User: The target is a DUF5615 domain-containing protein from Solibacteraceae, and the binder is a 69-residue minibinder. Every structure and every outcome discussed here is computed; none was measured in an assay.

Target sequence: MRRVLIDECINPRLAALLRLSMPDFSVETVRELGWTGEKDHVLVYRIRGRFEVFLTIDKGFEFEHDIENLPFGIVVLKTLNNQMSSYERLLADLVQQIECVCPGLVVHVTDPKC

Starting binder sequence: SSFAEEIARLAIEIRQQLLDDLRRLPGDGDGDEDSEEGIRSFINRVAPFALARFLASELRKRARARASQ

In silico complex, binder last:
């Protein structure tokens, strides 16, 4: 079972929707794990070996020097805002990228309204 | 038939689970997504997608279970 971690800045309602839309995946959030406010290097350390995919809105995450050597994939979500209507437009693409991203890669899911 | 009834129950359960989650979880938006009308409208638009994916997963699980007997 592939495990997805959702970053703390993402609307927690998206996690609920993704759980139902990806029932073969385990979906957890930084907020639910109590990891809110952790620095990026601590977060990377905790993700290793526990999650295969990290979903974030933080474009800065992909500028870490060793991203290509990470044992998990990163999906960067770029929406107009943090409202569920913005996520609705991207839902099919987001699910596809989460399912397909490979370790060491960063993929972007971008709202055409951005 | 009983399969059609199972799908109908699943559709109701998925919609109810989304409704319960959206009521419980904080909205990061400002208004329409926090109203009952807004929440139900959103569920109506996304529930078919979620149902289709959940059903596909259930059908795969049932097919694997039969093949292993």
């Amino acid at each position: 079972m592939r495990r997805v971690l959702i970053d703390e800045c993402i609307n927690p309602r998206l996690a609920a929707l993704l759980r139902l839309s990806m029932p073969d995946f385990s979906v957890e959030t930084v907020r639910e794990l109590g990891w809110t406010g952790e620095k990026d290097h601590v977060l990377v350390y905790r993700i290793r070996g526990r999650f295969e995919v990290f979903l974030t809105i933080d474009k800065g995450f992909e500028f870490e020097h060793d991203i290509e050597n990470l044992p998990f994939g990163i999906v960067v979500l770029k929406t107009l805002n943090n409202q569920m209507s913005s996520y609705e437009r991207l839902l099919a693409d987001l699910v596809q990228q989460i399912e397909c991203v490979c370790p060491g890669l960063v993929v972007h899911v971008t709202d055409p309204k951005c | 038939s009983s399969f059609a009834e199972e799908i109908a129950r699943l559709a109701i359960e998925i919609r109810q689970q989304l409704l319960d989650d959206l009521r419980r979880l904080p909205g990061d938006g400002d208004g329409d997504e926090d109203s009952e009308e807004g929440i139900r409208s959103f569920i109506n638009r996304v529930a078919p997608f979620a149902l289709a994916r959940f059903l596909a997963s259930e059908l795969r699980k049932r097919a694997r279970a039969r093949a292993s007997q």

The first edit is L25A, in the loop after the binder's helix 1. In the computational model, does it tighten or loosen the complex with the target?

Expert: It loosens the predicted complex, by a large margin, so the starting design stays the incumbent. The binder's Leu25 packs against the target's Pro12 and Arg13, and its backbone hydrogen-bonds to Arg13. Ala25 keeps only the backbone bond. Nearby, the binder's Asp21 also loses its contact with the target's Ala16. The likely reason is size: alanine is too small to cover the surface that leucine covered.

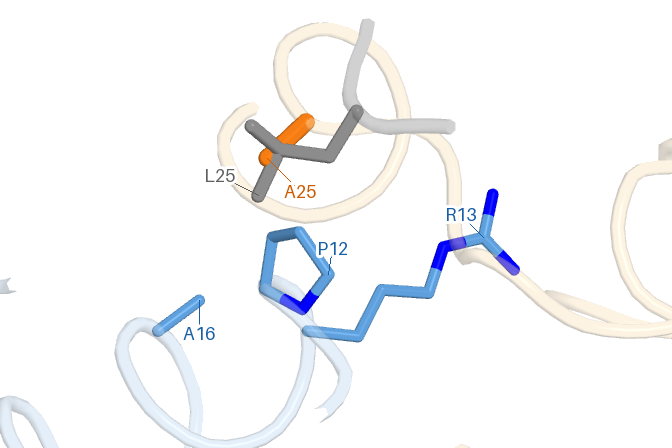
Close-up of L25A, with the old side chain in gray, the new one in orange and the target's Pro12, Arg13 and Ala16 in blue. Throughout, dashed lines are the polar contacts of just the one model drawn; the description keeps to bonds found in a majority of the models.

User: Two residues along the same loop is Gly27. Does G27E improve complementarity at the interface with the target?

Expert: No, predicted binding is about the same, and the edit is not kept. Gly27 only grazes the target's Arg13, and Glu27 makes no steady contact with the target at all. Glutamate could in principle attract an arginine, but no such pairing appears in the model, which may be why little changes.

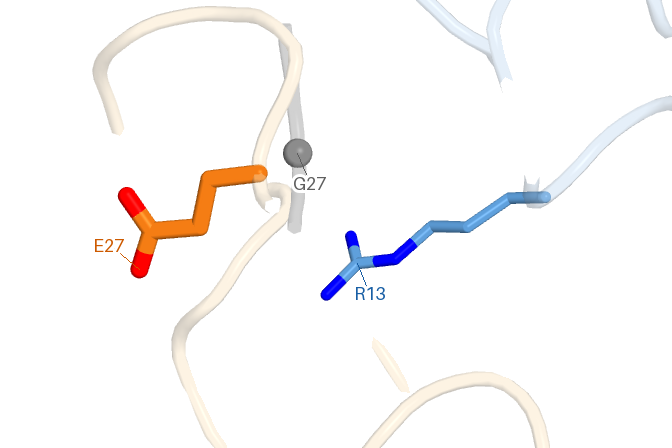
Close-up of G27E, with the target's Arg13.

User: Now helix 2 of the binder. What verdict would you give V46R for binding the target?

Expert: Unfavourable; predicted binding goes down by a large margin, and the incumbent is unchanged. Val46 packs on the target's Leu17, Glu88 and Leu91. Arg46 still packs on Glu88 and adds a salt bridge to it, but both leucine contacts are gone. Elsewhere, the binder's Gln17 loses Leu20, Asp21 loses Ala16 and Phe49 loses Ser21, while Phe54 gains Leu20. A reasonable inference is that a large charged side chain suits this greasy spot poorly, even with an acidic partner in reach.

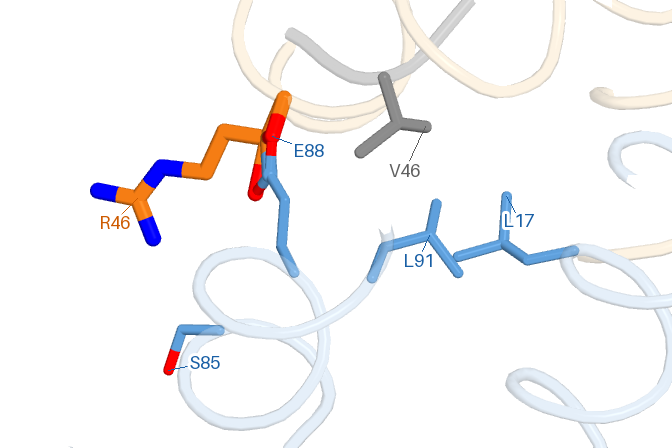
Close-up of V46R, with the target's Leu17, Ser85, Glu88 and Leu91.

User: Near the start of helix 2, Ile39 comes close to the target's Arg13. Is it true that I39D would leave binding to the target unaffected?

Expert: No, binding is predicted to drop, and by a lot; the edit is dropped. That is surprising from the contacts alone. Ile39 barely meets Arg13, whereas Asp39 forms a salt bridge with it, and the binder's Glu33 gains a hydrogen bond to the target's Asn11. The listed contacts improve while the prediction falls, so they don't explain the result.

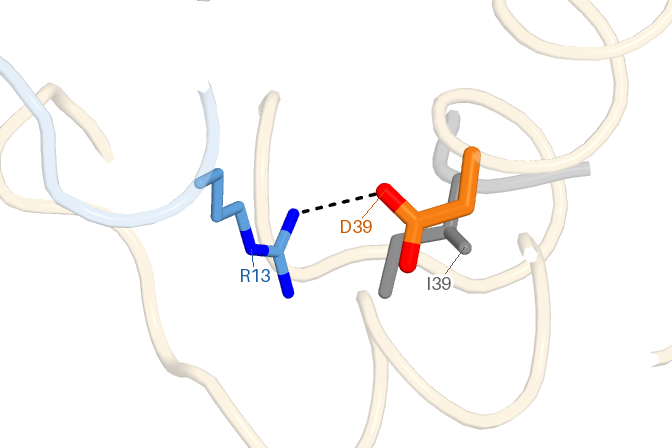
Close-up of I39D, with the target's Arg13.

User: Back to position 25, still leucine in the incumbent. Does L25D favour binding or disfavour it?

Expert: It disfavours binding in the prediction, again by a large margin, so Leu25 stays. Asp25 still packs on the target's Pro12 and keeps the backbone hydrogen bond to Arg13, but the side-chain packing on Arg13 is lost, and no salt bridge replaces it. As with alanine, the probable cost is the loss of a large hydrophobic side chain.

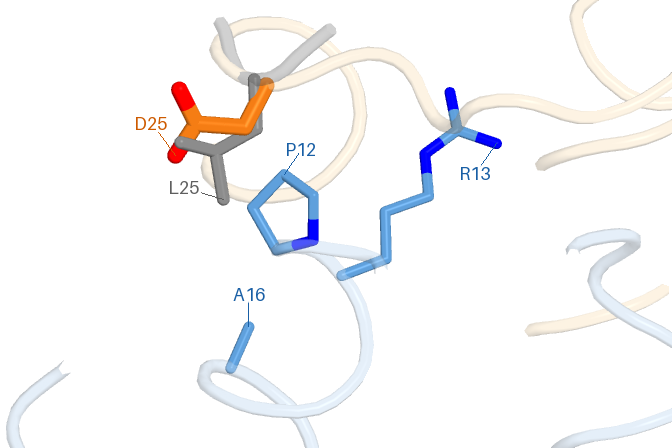
Close-up of L25D, with the target's Pro12, Arg13 and Ala16.

User: Val46 could also be swapped for another hydrophobic residue. Tell me whether the V46L variant gains or loses affinity for the target.

Expert: It loses predicted affinity, and the loss is large; valine is retained. Leu46 still packs on the target's Leu17 and Leu91 but no longer on Glu88. Among the neighbours, the binder's Ile14 picks up Leu20 while Gln17 lets it go. Greasiness alone is evidently not enough here. Leucine and arginine are both bigger than valine, so the space may simply be tight.

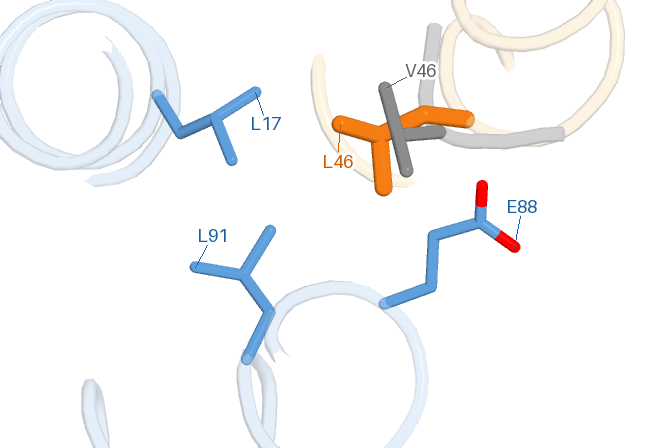
Close-up of V46L, with the target's Leu17, Glu88 and Leu91.

User: One turn further along helix 2 sits Phe49. In the computational model, does F49L tighten or loosen the complex with the target?

Expert: The modelled complex loosens, with a large predicted loss, and the edit is not carried forward. Phe49 packs on the target's Ser21, Leu91, Ala92 and Val95; Leu49 holds on to Leu91 only. The surroundings shift too: the binder's Arg53 loses its salt bridge with Glu99, and Leu22 loses its backbone hydrogen bond to Arg13, though a few small contacts appear elsewhere. Leucine, smaller and not aromatic, probably fills too little of this pocket.

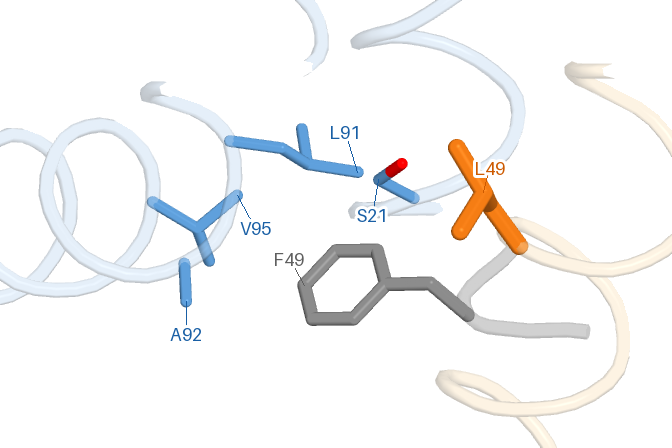
Close-up of F49L, with the target's Ser21, Leu91, Ala92 and Val95.

User: Toward the far end of helix 2, Lys61 lies near the target's Asp24. Does K61A improve complementarity at the interface with the target?

Expert: No, binding is predicted to be about the same, so the incumbent stays as it was. Lys61 hardly touches Asp24 despite their opposite charges, and Ala61 has no steady contact. With so little contact to begin with, there was probably little to lose.

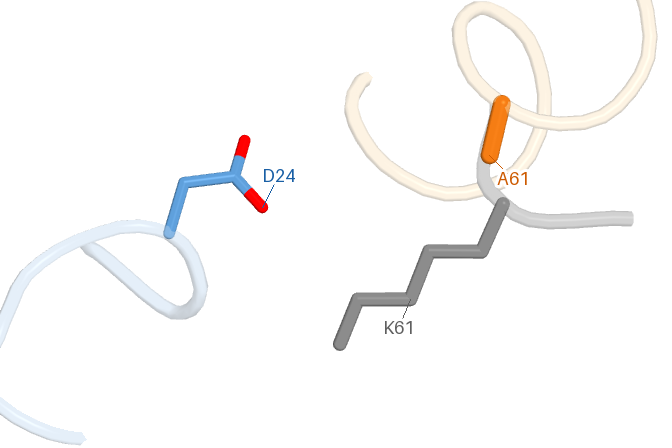
Close-up of K61A, with the target's Asp24.

User: In the loop again, Asp28 packs on the target's Asn11 and Asn82 and forms a salt bridge with Arg31. What verdict would you give D28E for binding the target?

Expert: Favourable; predicted binding goes up, and the design with Glu28 becomes the incumbent. Glu28 keeps the salt bridge with Arg31 and the packing on Asn11, adds packing on Pro12, and now hydrogen-bonds to Asn82. The binder's Asp30 also comes to rest on the target's Gln83. Glutamate carries the same charge as aspartate on a longer side chain, so the extra reach is a plausible source of the gain.

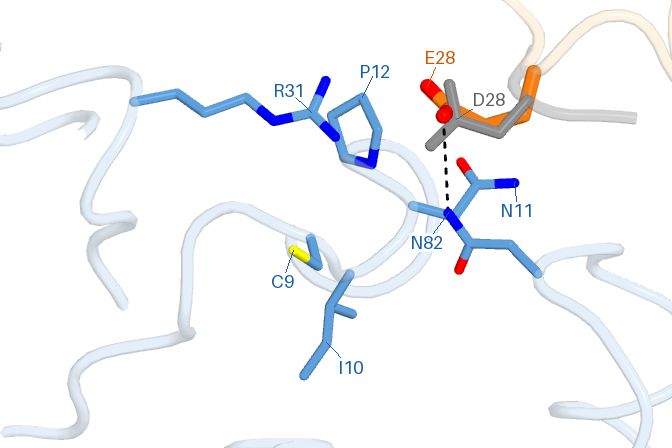
Close-up of D28E, with the target's Cys9, Ile10, Asn11, Pro12, Arg31 and Asn82.

User: With Glu28 in place, consider Leu22 near the end of helix 1. Is it true that L22V would leave binding to the target unaffected?

Expert: No, binding is predicted to drop, clearly though not drastically, and the edit is set aside. Both Leu22 and Val22 pack on the target's Arg13 and hydrogen-bond to it through the backbone, so the contacts on record are the same. Valine is the smaller of the two and may cover Arg13 less fully, but the contacts can't confirm that.

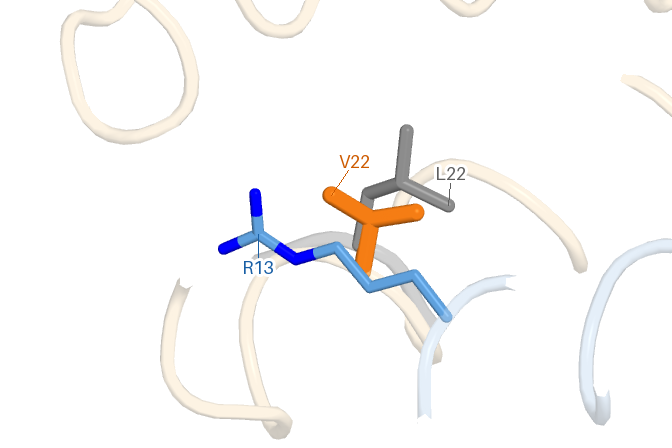
Close-up of L22V, with the target's Arg13.

User: Asp30 now packs on the target's Gln83. Does D30S favour binding or disfavour it?

Expert: Neither, it seems; the prediction is about level, and Asp30 stays. Ser30 exchanges the packing on Gln83 for a hydrogen bond to it, and the binder's Phe42 gains a contact with the target's Leu17. One modest polar contact replacing another would fit a flat result.

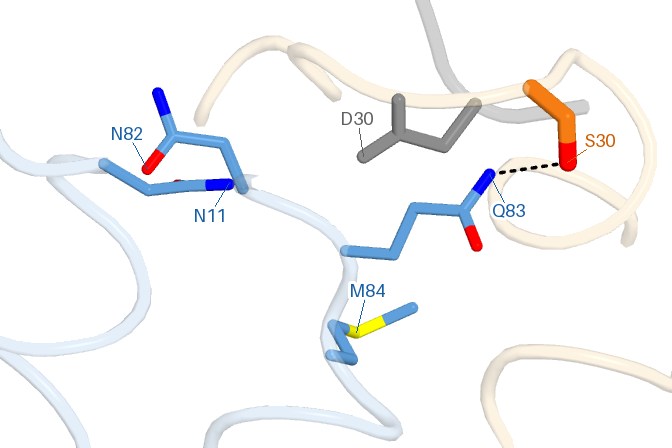
Close-up of D30S, with the target's Asn11, Asn82, Gln83 and Met84.

User: Another option at position 25 is proline. Tell me whether the L25P variant gains or loses affinity for the target.

Expert: It loses predicted affinity, by a large margin, and the incumbent keeps Leu25. The model doesn't settle on a trustworthy placement for this variant, so its contacts can't be compared with those of leucine. Proline is smaller than leucine and more rigid, and either property could hurt here. Alanine and aspartate also failed to replace leucine in the predictions.

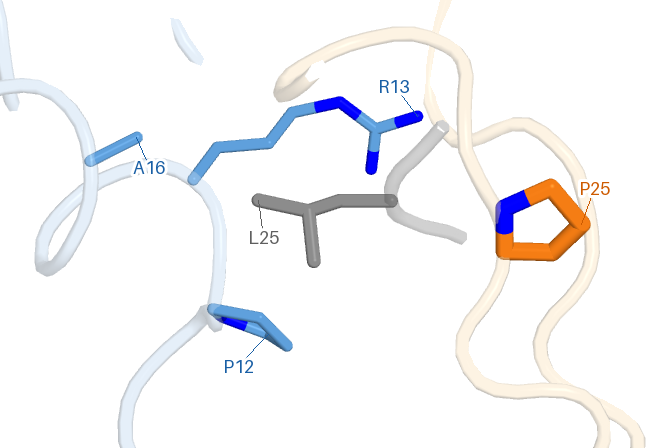
Close-up of L25P, with the target's Pro12, Arg13 and Ala16.

User: On helix 2, Phe54 packs on the target's Pro23. In the computational model, does F54Q tighten or loosen the complex with the target?

Expert: It tightens the predicted complex, and the design carrying both Glu28 and Gln54 is the new incumbent. Gln54 still packs on Pro23, and its side chain adds a hydrogen bond to the backbone of the target's Leu20. Some contacts disappear elsewhere: the binder's Leu18 leaves Leu17, Asp30 leaves Gln83, and Glu33 loses a backbone hydrogen bond to Arg13. The new polar contact, made without giving up the proline, may outweigh them.

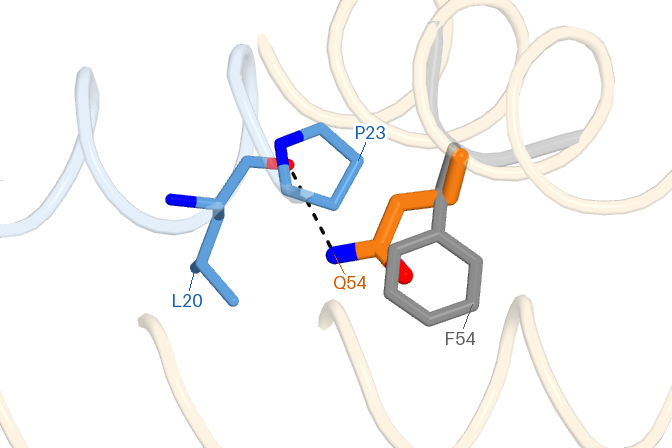
Close-up of F54Q, with the target's Leu20 and Pro23.

User: In this incumbent Asp30 has only a marginal contact with the target's Gln83. Does D30T improve complementarity at the interface with the target?

Expert: No, predicted binding is about the same, so the edit isn't adopted. Thr30 has the same marginal contact with Gln83 that Asp30 had. The negative charge goes without visible consequence, as it did with serine, which suggests that this position contributes little.

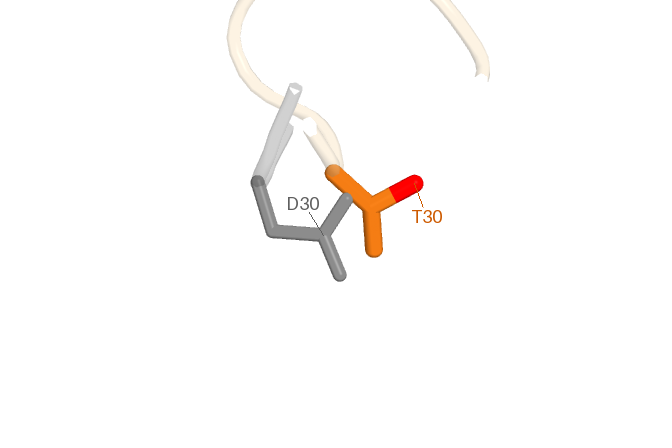
Close-up of D30T, with no target residue close enough to be drawn.

User: Arg62, near the end of helix 2, has no steady contact with the target. What verdict would you give R62E for binding the target?

Expert: Neutral; predicted binding is essentially flat, and Arg62 is kept. Glu62 has no steady contact either. Reversing a charge can matter at a distance, but here the residue is probably too far from the interface to count.

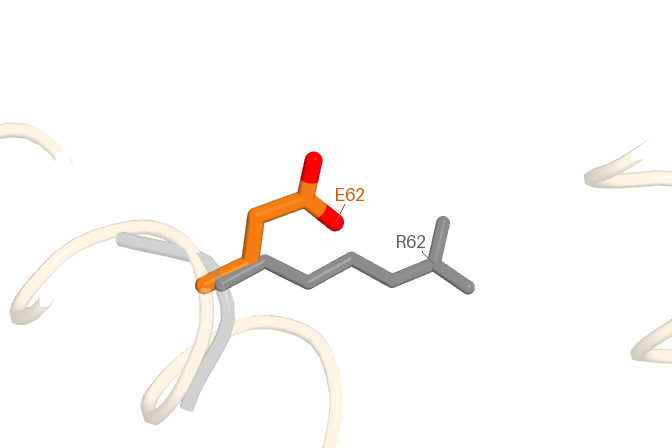
Close-up of R62E, with no target residue close enough to be drawn.

User: Asp34, in the loop before helix 2, forms a salt bridge with the target's Arg13. Is it true that D34N would leave binding to the target unaffected?

Expert: Yes, the model has it essentially unaffected, and the incumbent doesn't change. Asn34 has no charge, but it still hydrogen-bonds to Arg13. Meanwhile the binder's Leu18 regains Leu17, and Glu33 regains its backbone hydrogen bond to Arg13. A polar partner for the arginine seems to be enough here.

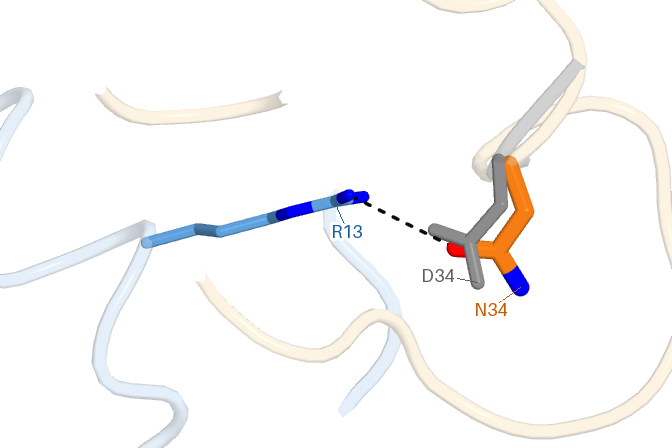
Close-up of D34N, with the target's Arg13.

User: Glu28 now pairs with the target's Arg31. Does E28K, which reverses that charge, favour binding or disfavour it?

Expert: Neither, it seems; the predicted change is negligible, and Glu28 remains. Lys28 gives up the salt bridge with Arg31, the hydrogen bond to Asn82 and the packing on Asn11, and packs on Asn82 instead. Losing so much for so little cost suggests that the salt bridge is not decisive. Lysine is also a long side chain, so reach may matter more than charge at this position.

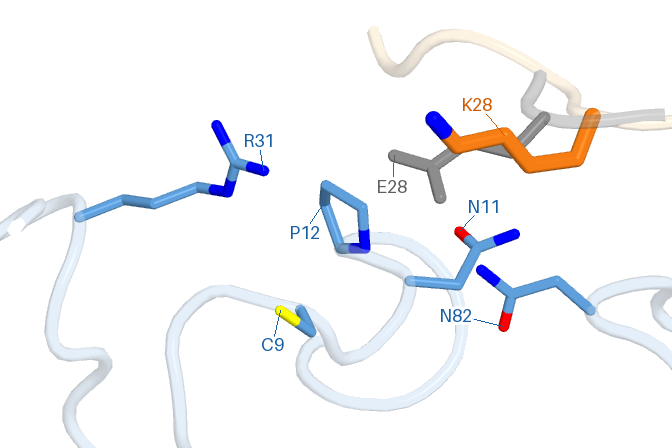
Close-up of E28K, with the target's Cys9, Asn11, Pro12, Arg31 and Asn82.

User: Ser57, on helix 2, hydrogen-bonds to the target's Asp24. Tell me whether the S57Y variant gains or loses affinity for the target.

Expert: Neither; predicted affinity is about the same, and serine stays. Tyr57 replaces the hydrogen bond with packing on Pro23 and Asp24, and the binder's Pro26 gains a contact with the target's Pro12. The larger aromatic surface probably just offsets the lost bond.

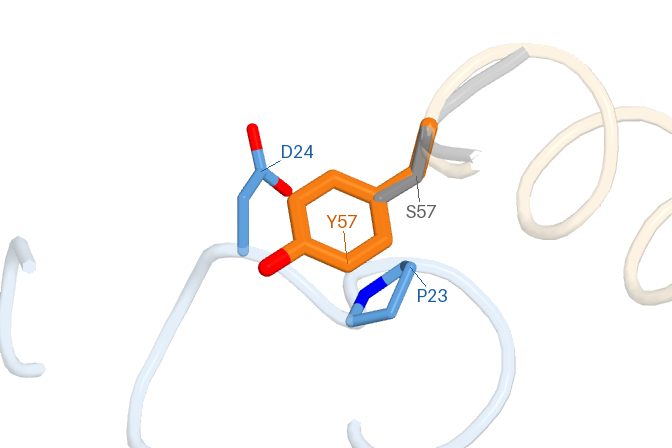
Close-up of S57Y, with the target's Pro23 and Asp24.

User: Pro26, beside the crucial Leu25, only brushes the target's Asn11 and Arg13. In the computational model, does P26Y tighten or loosen the complex with the target?

Expert: It loosens the predicted complex, plainly though not severely, and the edit is rejected. Tyr26 gains a backbone hydrogen bond to Arg13, but its neighbours rearrange. The binder's Leu25 now reaches Ala16 and Leu17, Asp21 moves from Ala16 to Leu20, Gln17 loses Leu20, and Leu22 loses its backbone bond to Arg13. A bulky side chain may be disturbing a loop that was already well placed.

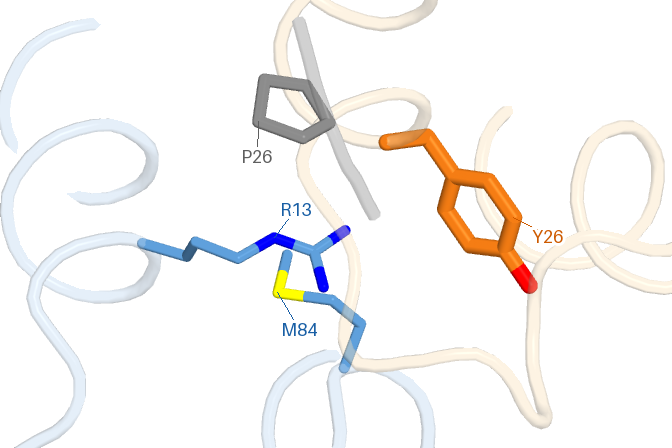
Close-up of P26Y, with the old binder laid onto the new pose and the target's Arg13 and Met84 shown.

User: Which design stands best after all of these edits, and how does it compare with the start?

Expert: The best is the incumbent with D28E + F54Q, predicted to bind far better than the starting design. Each edit brought a predicted gain when it was added.

Final binder sequence: SSFAEEIARLAIEIRQQLLDDLRRLPGEGDGDEDSEEGIRSFINRVAPFALARQLASELRKRARARASQ

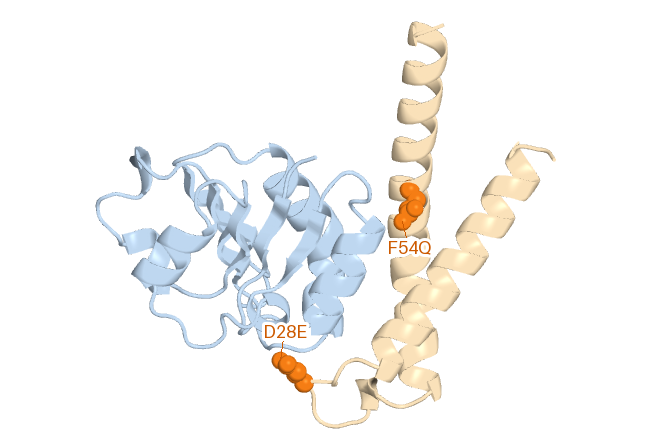
The whole final complex, with the target in pale blue, the binder in pale orange, and the side chains that differ from the start shown as orange spheres.

User: What, then, does this target want from a binder?

Expert: The predictions favor a hydrophobic core with polar contacts around it. Leu25 should stay a leucine, set against the target's Pro12 and Arg13, since alanine, aspartate and proline all cost a great deal. Val46 should stay compact and greasy between Leu17 and Leu91, as both leucine and arginine do badly there. Phe49 should stay aromatic against Ser21, Leu91, Ala92 and Val95, and Leu22 is better than valine over Arg13.

Around that core, position 28 favors a longer side chain than aspartate: glutamate does best, yet lysine nearly matches it, so the salt bridge with Arg31 looks helpful rather than essential. Position 54 favors glutamine, which can lie on Pro23 and hydrogen-bond to the backbone of Leu20. Position 34 needs something polar for Arg13, charged or not. Arg45, Arg53 and Arg60 pair with the target's Glu88, Glu99 and Asp24 in the final model, but no edit tests them, so their worth is an expectation only.

Avoid bulk at position 26, and avoid aspartate at position 39, even though it gains a salt bridge there. Positions 27, 30, 57, 61 and 62 tolerate the edits tried, so they offer freedom more than affinity. The broader lesson is that a new salt bridge does not guarantee a better prediction: V46R and I39D each gain one, and both fall far behind.